Side-chain choices in a minibinder against a plasmid stabilization protein

The target is a plasmid stabilization protein from Phyllobacteriaceae. Its site is a mostly helical surface, bordered by strand residues and the N-terminus.

Target sequence: MKKYFLQPAASARLEEIFLYTLDRFGPVQADEYLDGAFALFEDIAERRVAWQRIPSGFDVDGFFARYESHFVFWKLRSDNQVAIVAILHQRMDMARRLREAVGDR

Starting binder, 82 residues: MTLEEIAEREILAFVEFAKDLDLESKKAFLKYMAKRVIARYAKNPKESKELKELLKKEFIKYGMPALGFTREDVDKVFDAVN

Co-folded model of the target and the binder:
């Protein structure tokens, strides 16, 4: 059933997104946004979405997909688990933040 | 850390953090916290189920009385945690 896990950076970022969404849009919107995020993680792990590779200019190996105003980044571990490495807002300095997140274990 | 220790730690932290939220926000945050903790710490489906039950047990013990949840509220939130 569970074929993915959140790395520490992604876990911390989900909390930040939840709190931001809760404050700005209220509990219904926050719940719906994050239900969709968790549904995407399941779809990634079950290969129900296309695995796009991170552009080479980022100097990071892995995959990504867009979810609303964010990008979700993951990699495949040697045990076939999907590691959700980072979740970054589309207006962030993605290359730097993604490099920091993948170095975070 | 055992799953029991993780569940207790996370619930106690949640209670402190959430006590100033309105009830609907507490419910949304509890659901989210449970999903996040399971996704972070459970290694397989058996542990996911076990950790979900431990989180619920610890929340009934510490969170329900502190945050004004009825048992029906708790059951509904945790039933939504996959």
């Amino acid at each position: 059933m569970k074929k993915y896990f959140l790395q520490p950076a992604a876990s911390a970022r989900l909390e930040e997104i939840f709190l931001y969404t809760l404050d700005r849009f209220g509990p219904v919107q926050a719940d719906e946004y994050l239900d969709g995020a968790f549904a995407l993680f399941e779809d990634i792990a079950e290969r129900r979405v296309a695995w796009q590779r991170i552009p080479s200019g980022f100097d990071v190996d892995g995959f990504f997909a867009r979810y609303e105003s964010h990008f979700v980044f993951w990699k495949l571990r040697s045990d076939n688990q999907v590691a959700i490495v980072a979740i970054l807002h589309q207006r962030m300095d993605m290359a730097r933040r993604l490099r920091e997140a993948v170095g975070d274990r | 850390m055992t799953l029991e220790e993780i569940a207790e730690r996370e619930i106690l932290a949640f209670v402190e953090f959430a006590k100033d939220l309105d009830l609907e926000s507490k419910k949304a945050f509890l659901k989210y916290m449970a999903k996040r903790v399971i996704a972070r710490y459970a290694k397989n489906p058996k542990e996911s189920k076990e950790l979900k039950e431990l989180l619920k047990k610890e929340f009934i013990k510490y969170g329900m009385p502190a945050l004004g949840f009825t048992r029906e509220d708790v059951d509904k939130v945790f039933d939504a945690v996959n």

The target's helices offer nonpolar L14, F18, L19, L22, L34 and F38 alongside acidic E15, D31 and D35, while M1 through L6 form one edge of the site. All structures and binding effects described here are computed, and none is measured. Each step applies substitutions to the incumbent, the best design so far, and is compared with it.

1. What does P45E do at the start of the binder's third helix? Prediction: The calculation strongly favors it, and it becomes the incumbent. Glutamate lies against target M1 just as proline does, and binder R36 gains close contact with target S11. These small differences do not readily explain so large a gain. One possibility is that removing proline's rigid ring lets the neighboring backbone settle better.

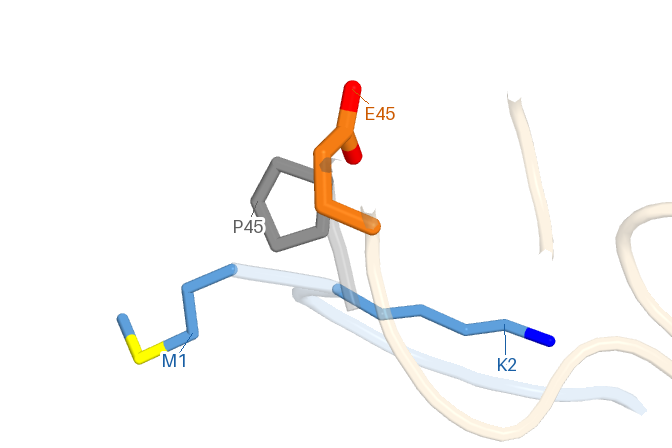
P45E beside target M1 and K2, with the old side chain gray, the new one orange and the target's residues blue. The close-ups each come from a single predicted structure, whose polar contacts are dashed; the text goes by what most predictions agree on, which may be fewer bonds.

2. How do Y32Q and K35R fare together in the binder's second helix? Prediction: They are strongly favored, and both carry forward. Glutamine keeps tyrosine's contacts with target F18 and L34 and its hydrogen bonds to the D31 and D35 side chains, but no longer reaches F38. Arginine keeps lysine's contact with target F38 and adds a salt bridge to D35. A slimmer polar residue may suit this boundary between nonpolar and acidic surfaces, although the gain belongs to the pair.

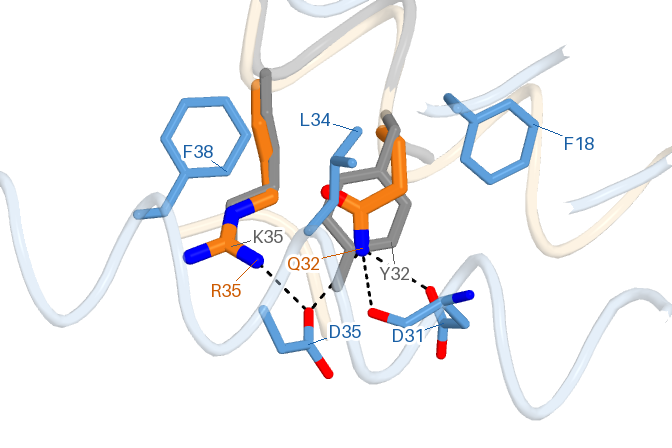
Y32Q and K35R with target F18, D31, L34, D35 and F38.

3. What follows from F17K in the first helix and R36I in the second? Prediction: The pair is favored by the calculation and joins the incumbent. Position 17 trades contact with target L19 for a salt bridge to E15. Isoleucine gives up arginine's bridge to that glutamate and its hydrogen bond to target S11, but still touches both residues and adds L14 and F38. The two plausibly divide the work, with lysine pairing the charge and isoleucine covering nonpolar surface.

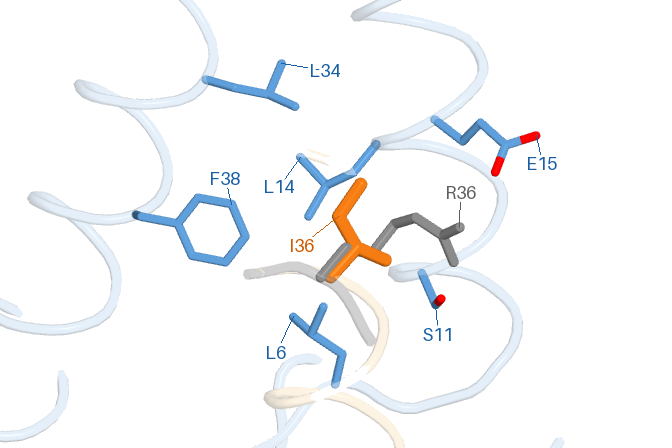
R36I among target S11, L14, E15 and F38.

4. Do K31R and Q32N, neighbors in the second helix, change the ranking? Prediction: It stays about level, so the incumbent remains. Arginine preserves the salt bridges to target D31 and D35. The shorter asparagine still meets target F18 and L34 and bonds to the D31 side chain, but loses the hydrogen bonds to D35 and the D31 backbone. Glutamine's full network seems dispensable in this pairing.

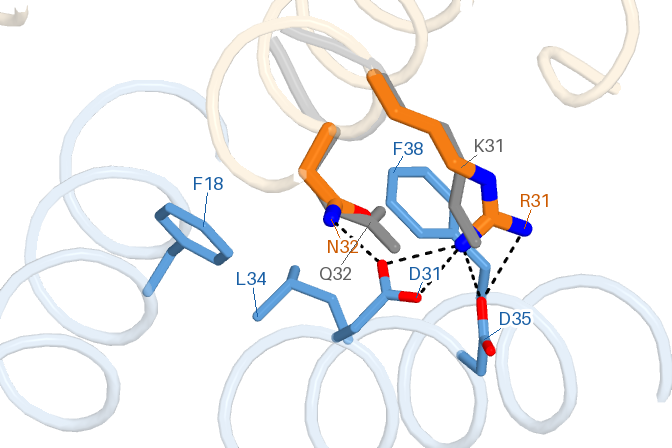
K31R and Q32N near target F18, D31, L34 and D35.

5. What happens with A42S, in the loop after the second helix, and E45D in the third? Prediction: The calculation has no clear preference, and neither is kept. Serine adds a side-chain hydrogen bond to target K2, while the shorter aspartate only grazes M1 and K2. A small gain may offset a small loss, or both may matter little.

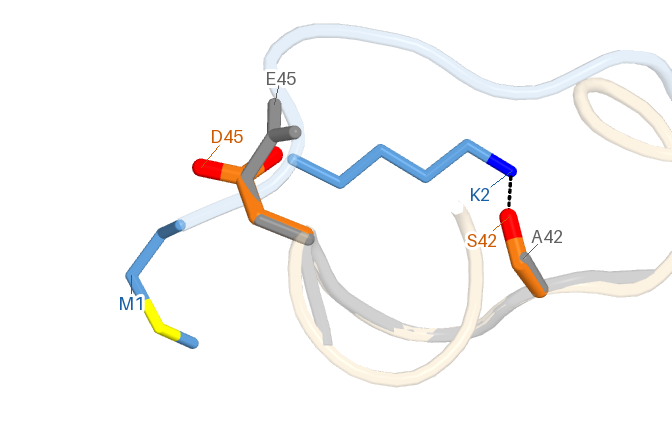
A42S and E45D beside target M1 and K2.

6. How does the second helix respond to F29L with I38L? Prediction: The variant roughly ties with the incumbent, which stays. Leucine at 29 holds on to target F18 and L19 but loses E15, so the nonpolar contacts survive. Position 38 bonds to target K2 through its backbone, which either side chain allows.

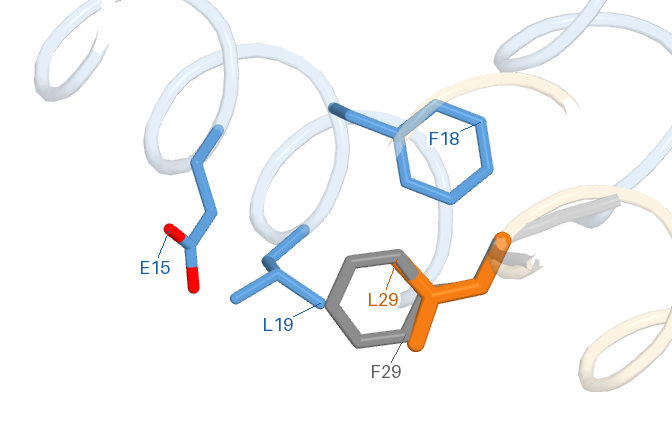
F29L facing target E15, F18 and L19.

7. What is the effect of K31N and I38Q, both in the second helix? Prediction: They are about neutral and are not adopted. Asparagine has no steady contact with the target, so the salt bridges from position 31 to D31 and D35 vanish, and binder A28 loses target F18 and D31. Glutamine retains the backbone bond to target K2. The contacts do not explain why these losses cost so little.

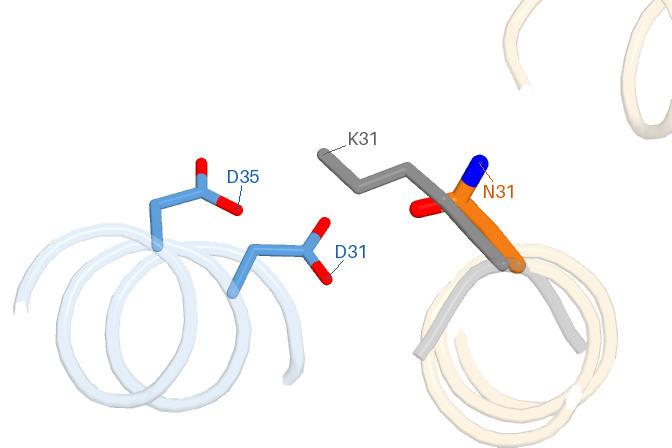
K31N with target D31 and D35.

8. Where does F29L rank on its own? Prediction: It is neither favored nor disfavored, and phenylalanine stays. As in step 6, leucine rests on target F18 and L19 without reaching E15. Isolating the substitution suggests that this patch does not require an aromatic ring.

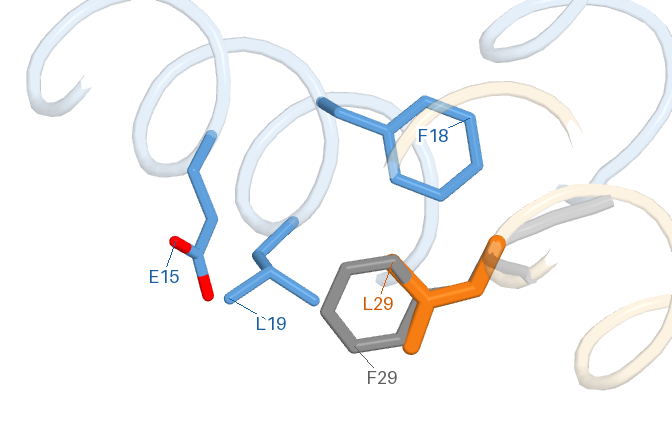
The single substitution F29L near target E15, F18 and L19.

9. What comes of K17H in the first helix and A28V in the second? Prediction: The ranking hardly moves, leaving the incumbent in place. Histidine loses the salt bridge to target E15 and only brushes that residue. Valine keeps target F18 and D31 and extends to P27, which binder E24 also meets. The added contact may compensate for the lost charge pair.

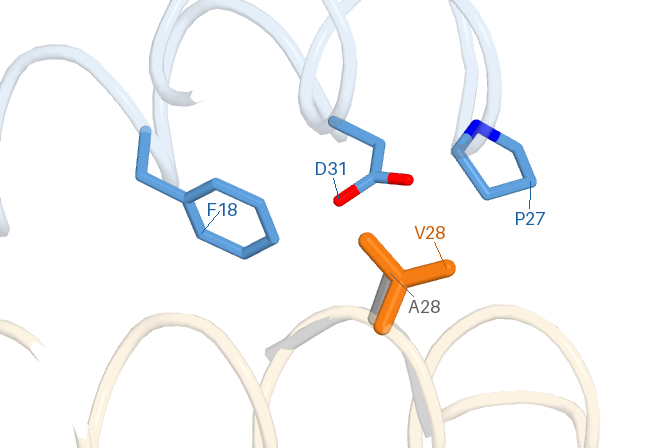
A28V beside target F18, P27 and D31.

10. Does R35Y in the second helix alter predicted binding? Prediction: Not appreciably, and arginine is retained. Tyrosine cannot make the salt bridge to target D35 but still lies against F38. Covering that ring may be the more important task at this position.

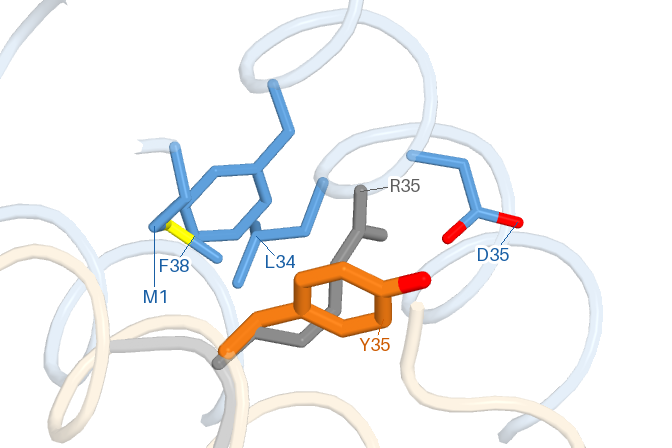
R35Y with target L34, D35 and F38.

11. How do the second-helix substitutions R35K and R40Q compare with the incumbent? Prediction: They come out about even and are set aside. Lysine reproduces arginine's bridge to target D35 and its contact with F38. Glutamine replaces close contact with target P8 and S11 by a hydrogen bond to S11, and binder I36 loses target E15. The tolerance for lysine hints that Y32Q matters more in step 2, without proving it.

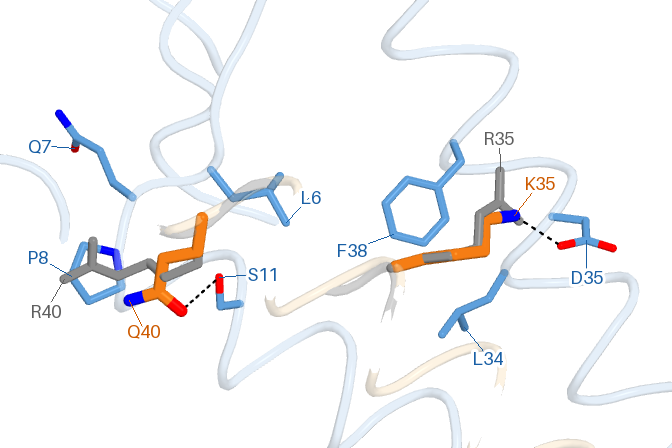
R35K and R40Q near target P8, S11, D35 and F38.

12. What about R35L in the second helix with A42W in the following loop? Prediction: The calculation is indifferent, and the incumbent stands. Leucine keeps target F38 without a bridge to D35, much as tyrosine does. Tryptophan leans on target K2, but the backbone hydrogen bonds to K2 from binder positions 38, 39 and 42 disappear. Side-chain contact may stand in for them.

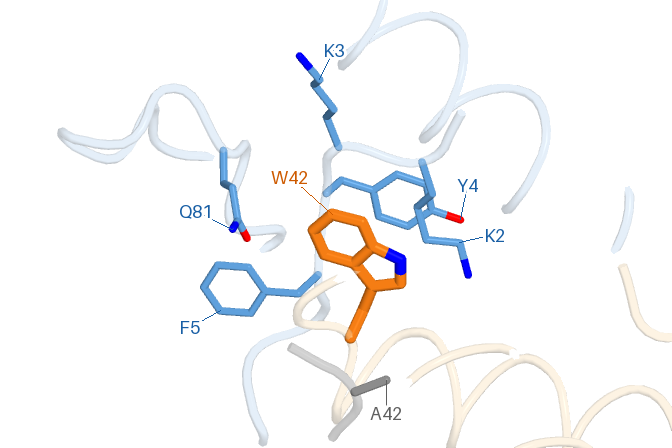
A42W among target K2, Y4, F5 and Q81.

13. What do A42I and K43Q do in that loop? Prediction: They make no clear difference and are not carried forward. Isoleucine scarcely reaches target K2, and the same backbone bonds are lost as in step 12. Binder Q43, however, pairs its backbone with that of K2, contacts target F5 and Q81, and forms a backbone hydrogen bond to Q81. The loop appears to exchange one attachment for a comparable one.

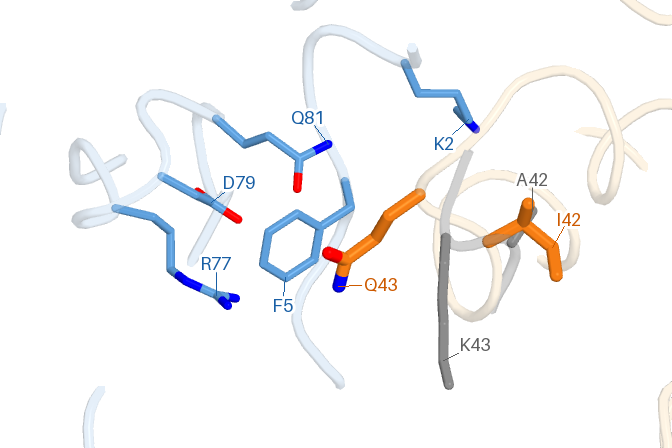
A42I and K43Q with target K2, F5 and Q81.

14. How does the loop fare with A42Q and N44Y? Prediction: This pair ranks alongside the incumbent without replacing it. Glutamine lies against target K2 and bonds to the backbone of Y4, while tyrosine meets M1. Binder K43, E45 and S48 gain interactions with target K2, including a salt bridge from E45. Losing the backbone bonds from positions 38, 39 and 42 may cancel these additions.

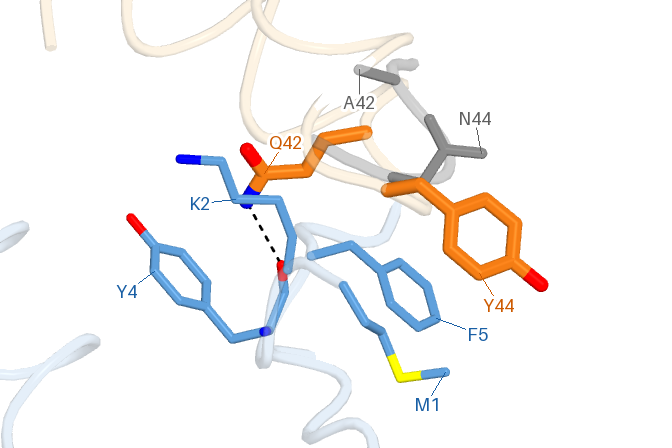
A42Q and N44Y beside target M1, K2, Y4 and F5.

15. What results from E24D and F29A in the second helix? Prediction: Computed binding is little changed, and neither is adopted. Either acid at 24 only skims target P27. Alanine keeps target F18 but loses E15 and L19, and binder K17 and I36 also fit less closely against E15. The contacts offer no clear reason why so much trimming is tolerated.

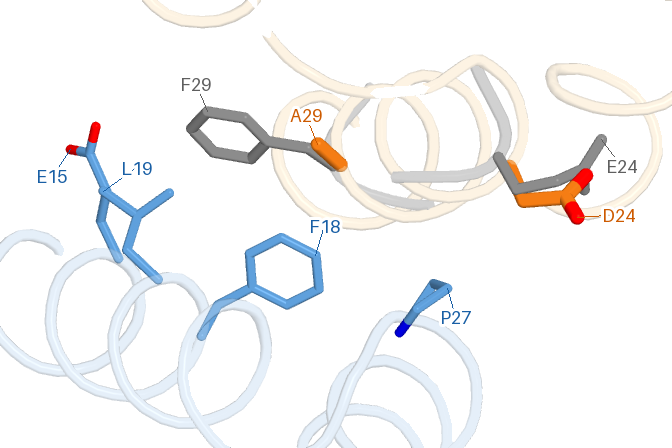
E24D and F29A with target E15, F18, L19 and P27.

16. What does R40Q do alone, near the end of the second helix? Prediction: It is essentially neutral, so arginine stays. As in step 11, a hydrogen bond to target S11 replaces the snug fit against P8 and S11. The two ways of meeting this patch seem to be of similar value.

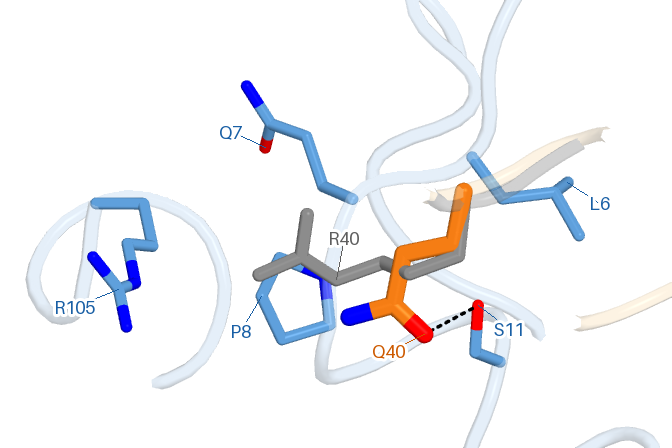
R40Q near target L6, Q7, P8 and S11.

17. How are E24P and A39K received, toward opposite ends of the second helix? Prediction: The calculation rates them on a par with the incumbent, which is kept. Proline, like glutamate, makes only glancing contact with target P27. Lysine preserves the contact and backbone pairing with target L6, reaches Y4 and forms a salt bridge to target E42. Binder positions 38 and 39 lose their bonds to target K2, perhaps offsetting the gain.

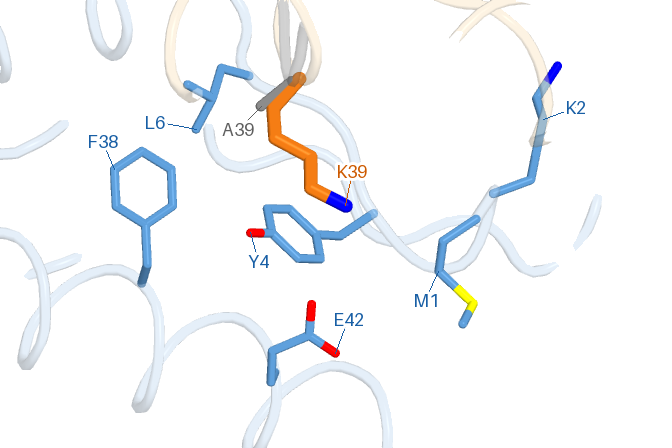
A39K among target K2, Y4, L6 and E42.

18. Where do R35Y in the second helix and N44T in the loop leave the design? Prediction: It ranks about where it was, and neither is kept. Tyrosine again retains target F38 and forfeits the bridge to D35. Threonine sits at the fringe of target M1 and K2, while binder K43 gains a bond between its backbone and that of K2. The outcome agrees with R35Y alone.

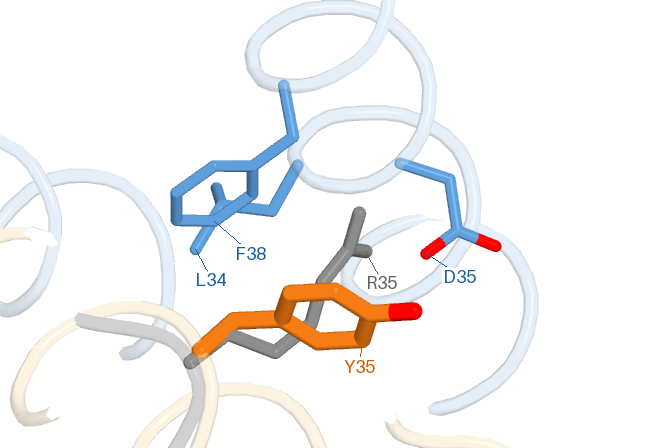
R35Y beside target L34, D35 and F38.

The best design overall is the incumbent from step 3, carrying F17K, Y32Q, K35R, R36I and P45E. The calculation strongly favors it over the start, and its interface is predicted with confidence.

Final sequence: MTLEEIAEREILAFVEKAKDLDLESKKAFLKQMARIVIARYAKNEKESKELKELLKKEFIKYGMPALGFTREDVDKVFDAVN

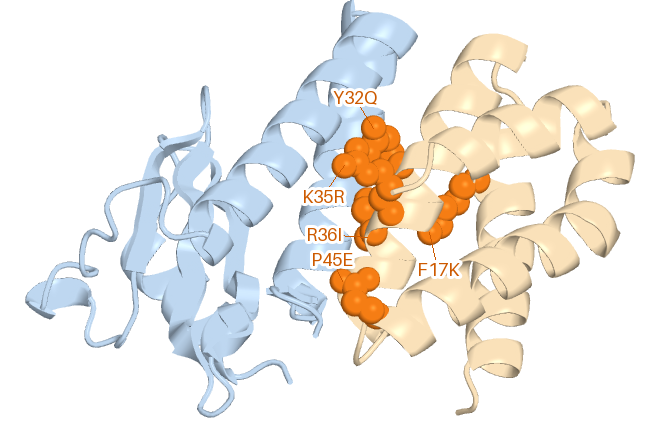
The whole final complex, with the target pale blue, the binder pale orange and side chains that differ from the start as orange spheres.

The predictions favor a binder whose second helix covers the target's nonpolar surface while offering polar partners to the nearby acids. Position 32 suits an amide beside target F18, L34 and D31. Position 36 suits nonpolar isoleucine against target L14 and F38, paired with lysine at 17 for target E15. Glutamate is preferred to proline at 45, the only gain traced to a single substitution.

The supporting positions allow more choice. Arginine, lysine, tyrosine and leucine at 35 all reach target F38, and nonpolar residues of several sizes at 29 reach F18. Binder K31 pairs with target D31 and D35, though those bridges appear dispensable. Binder L21 and S25, never varied, cover target L22, and position 39 pairs its backbone with target L6 as either alanine or lysine.

The predictions argue against proline at 45 and against the binder combinations Y32 with K35 and F17 with R36. They also give no reason to add bulk to the loop near target K2, where new contacts tend to displace existing ones without improving predicted binding.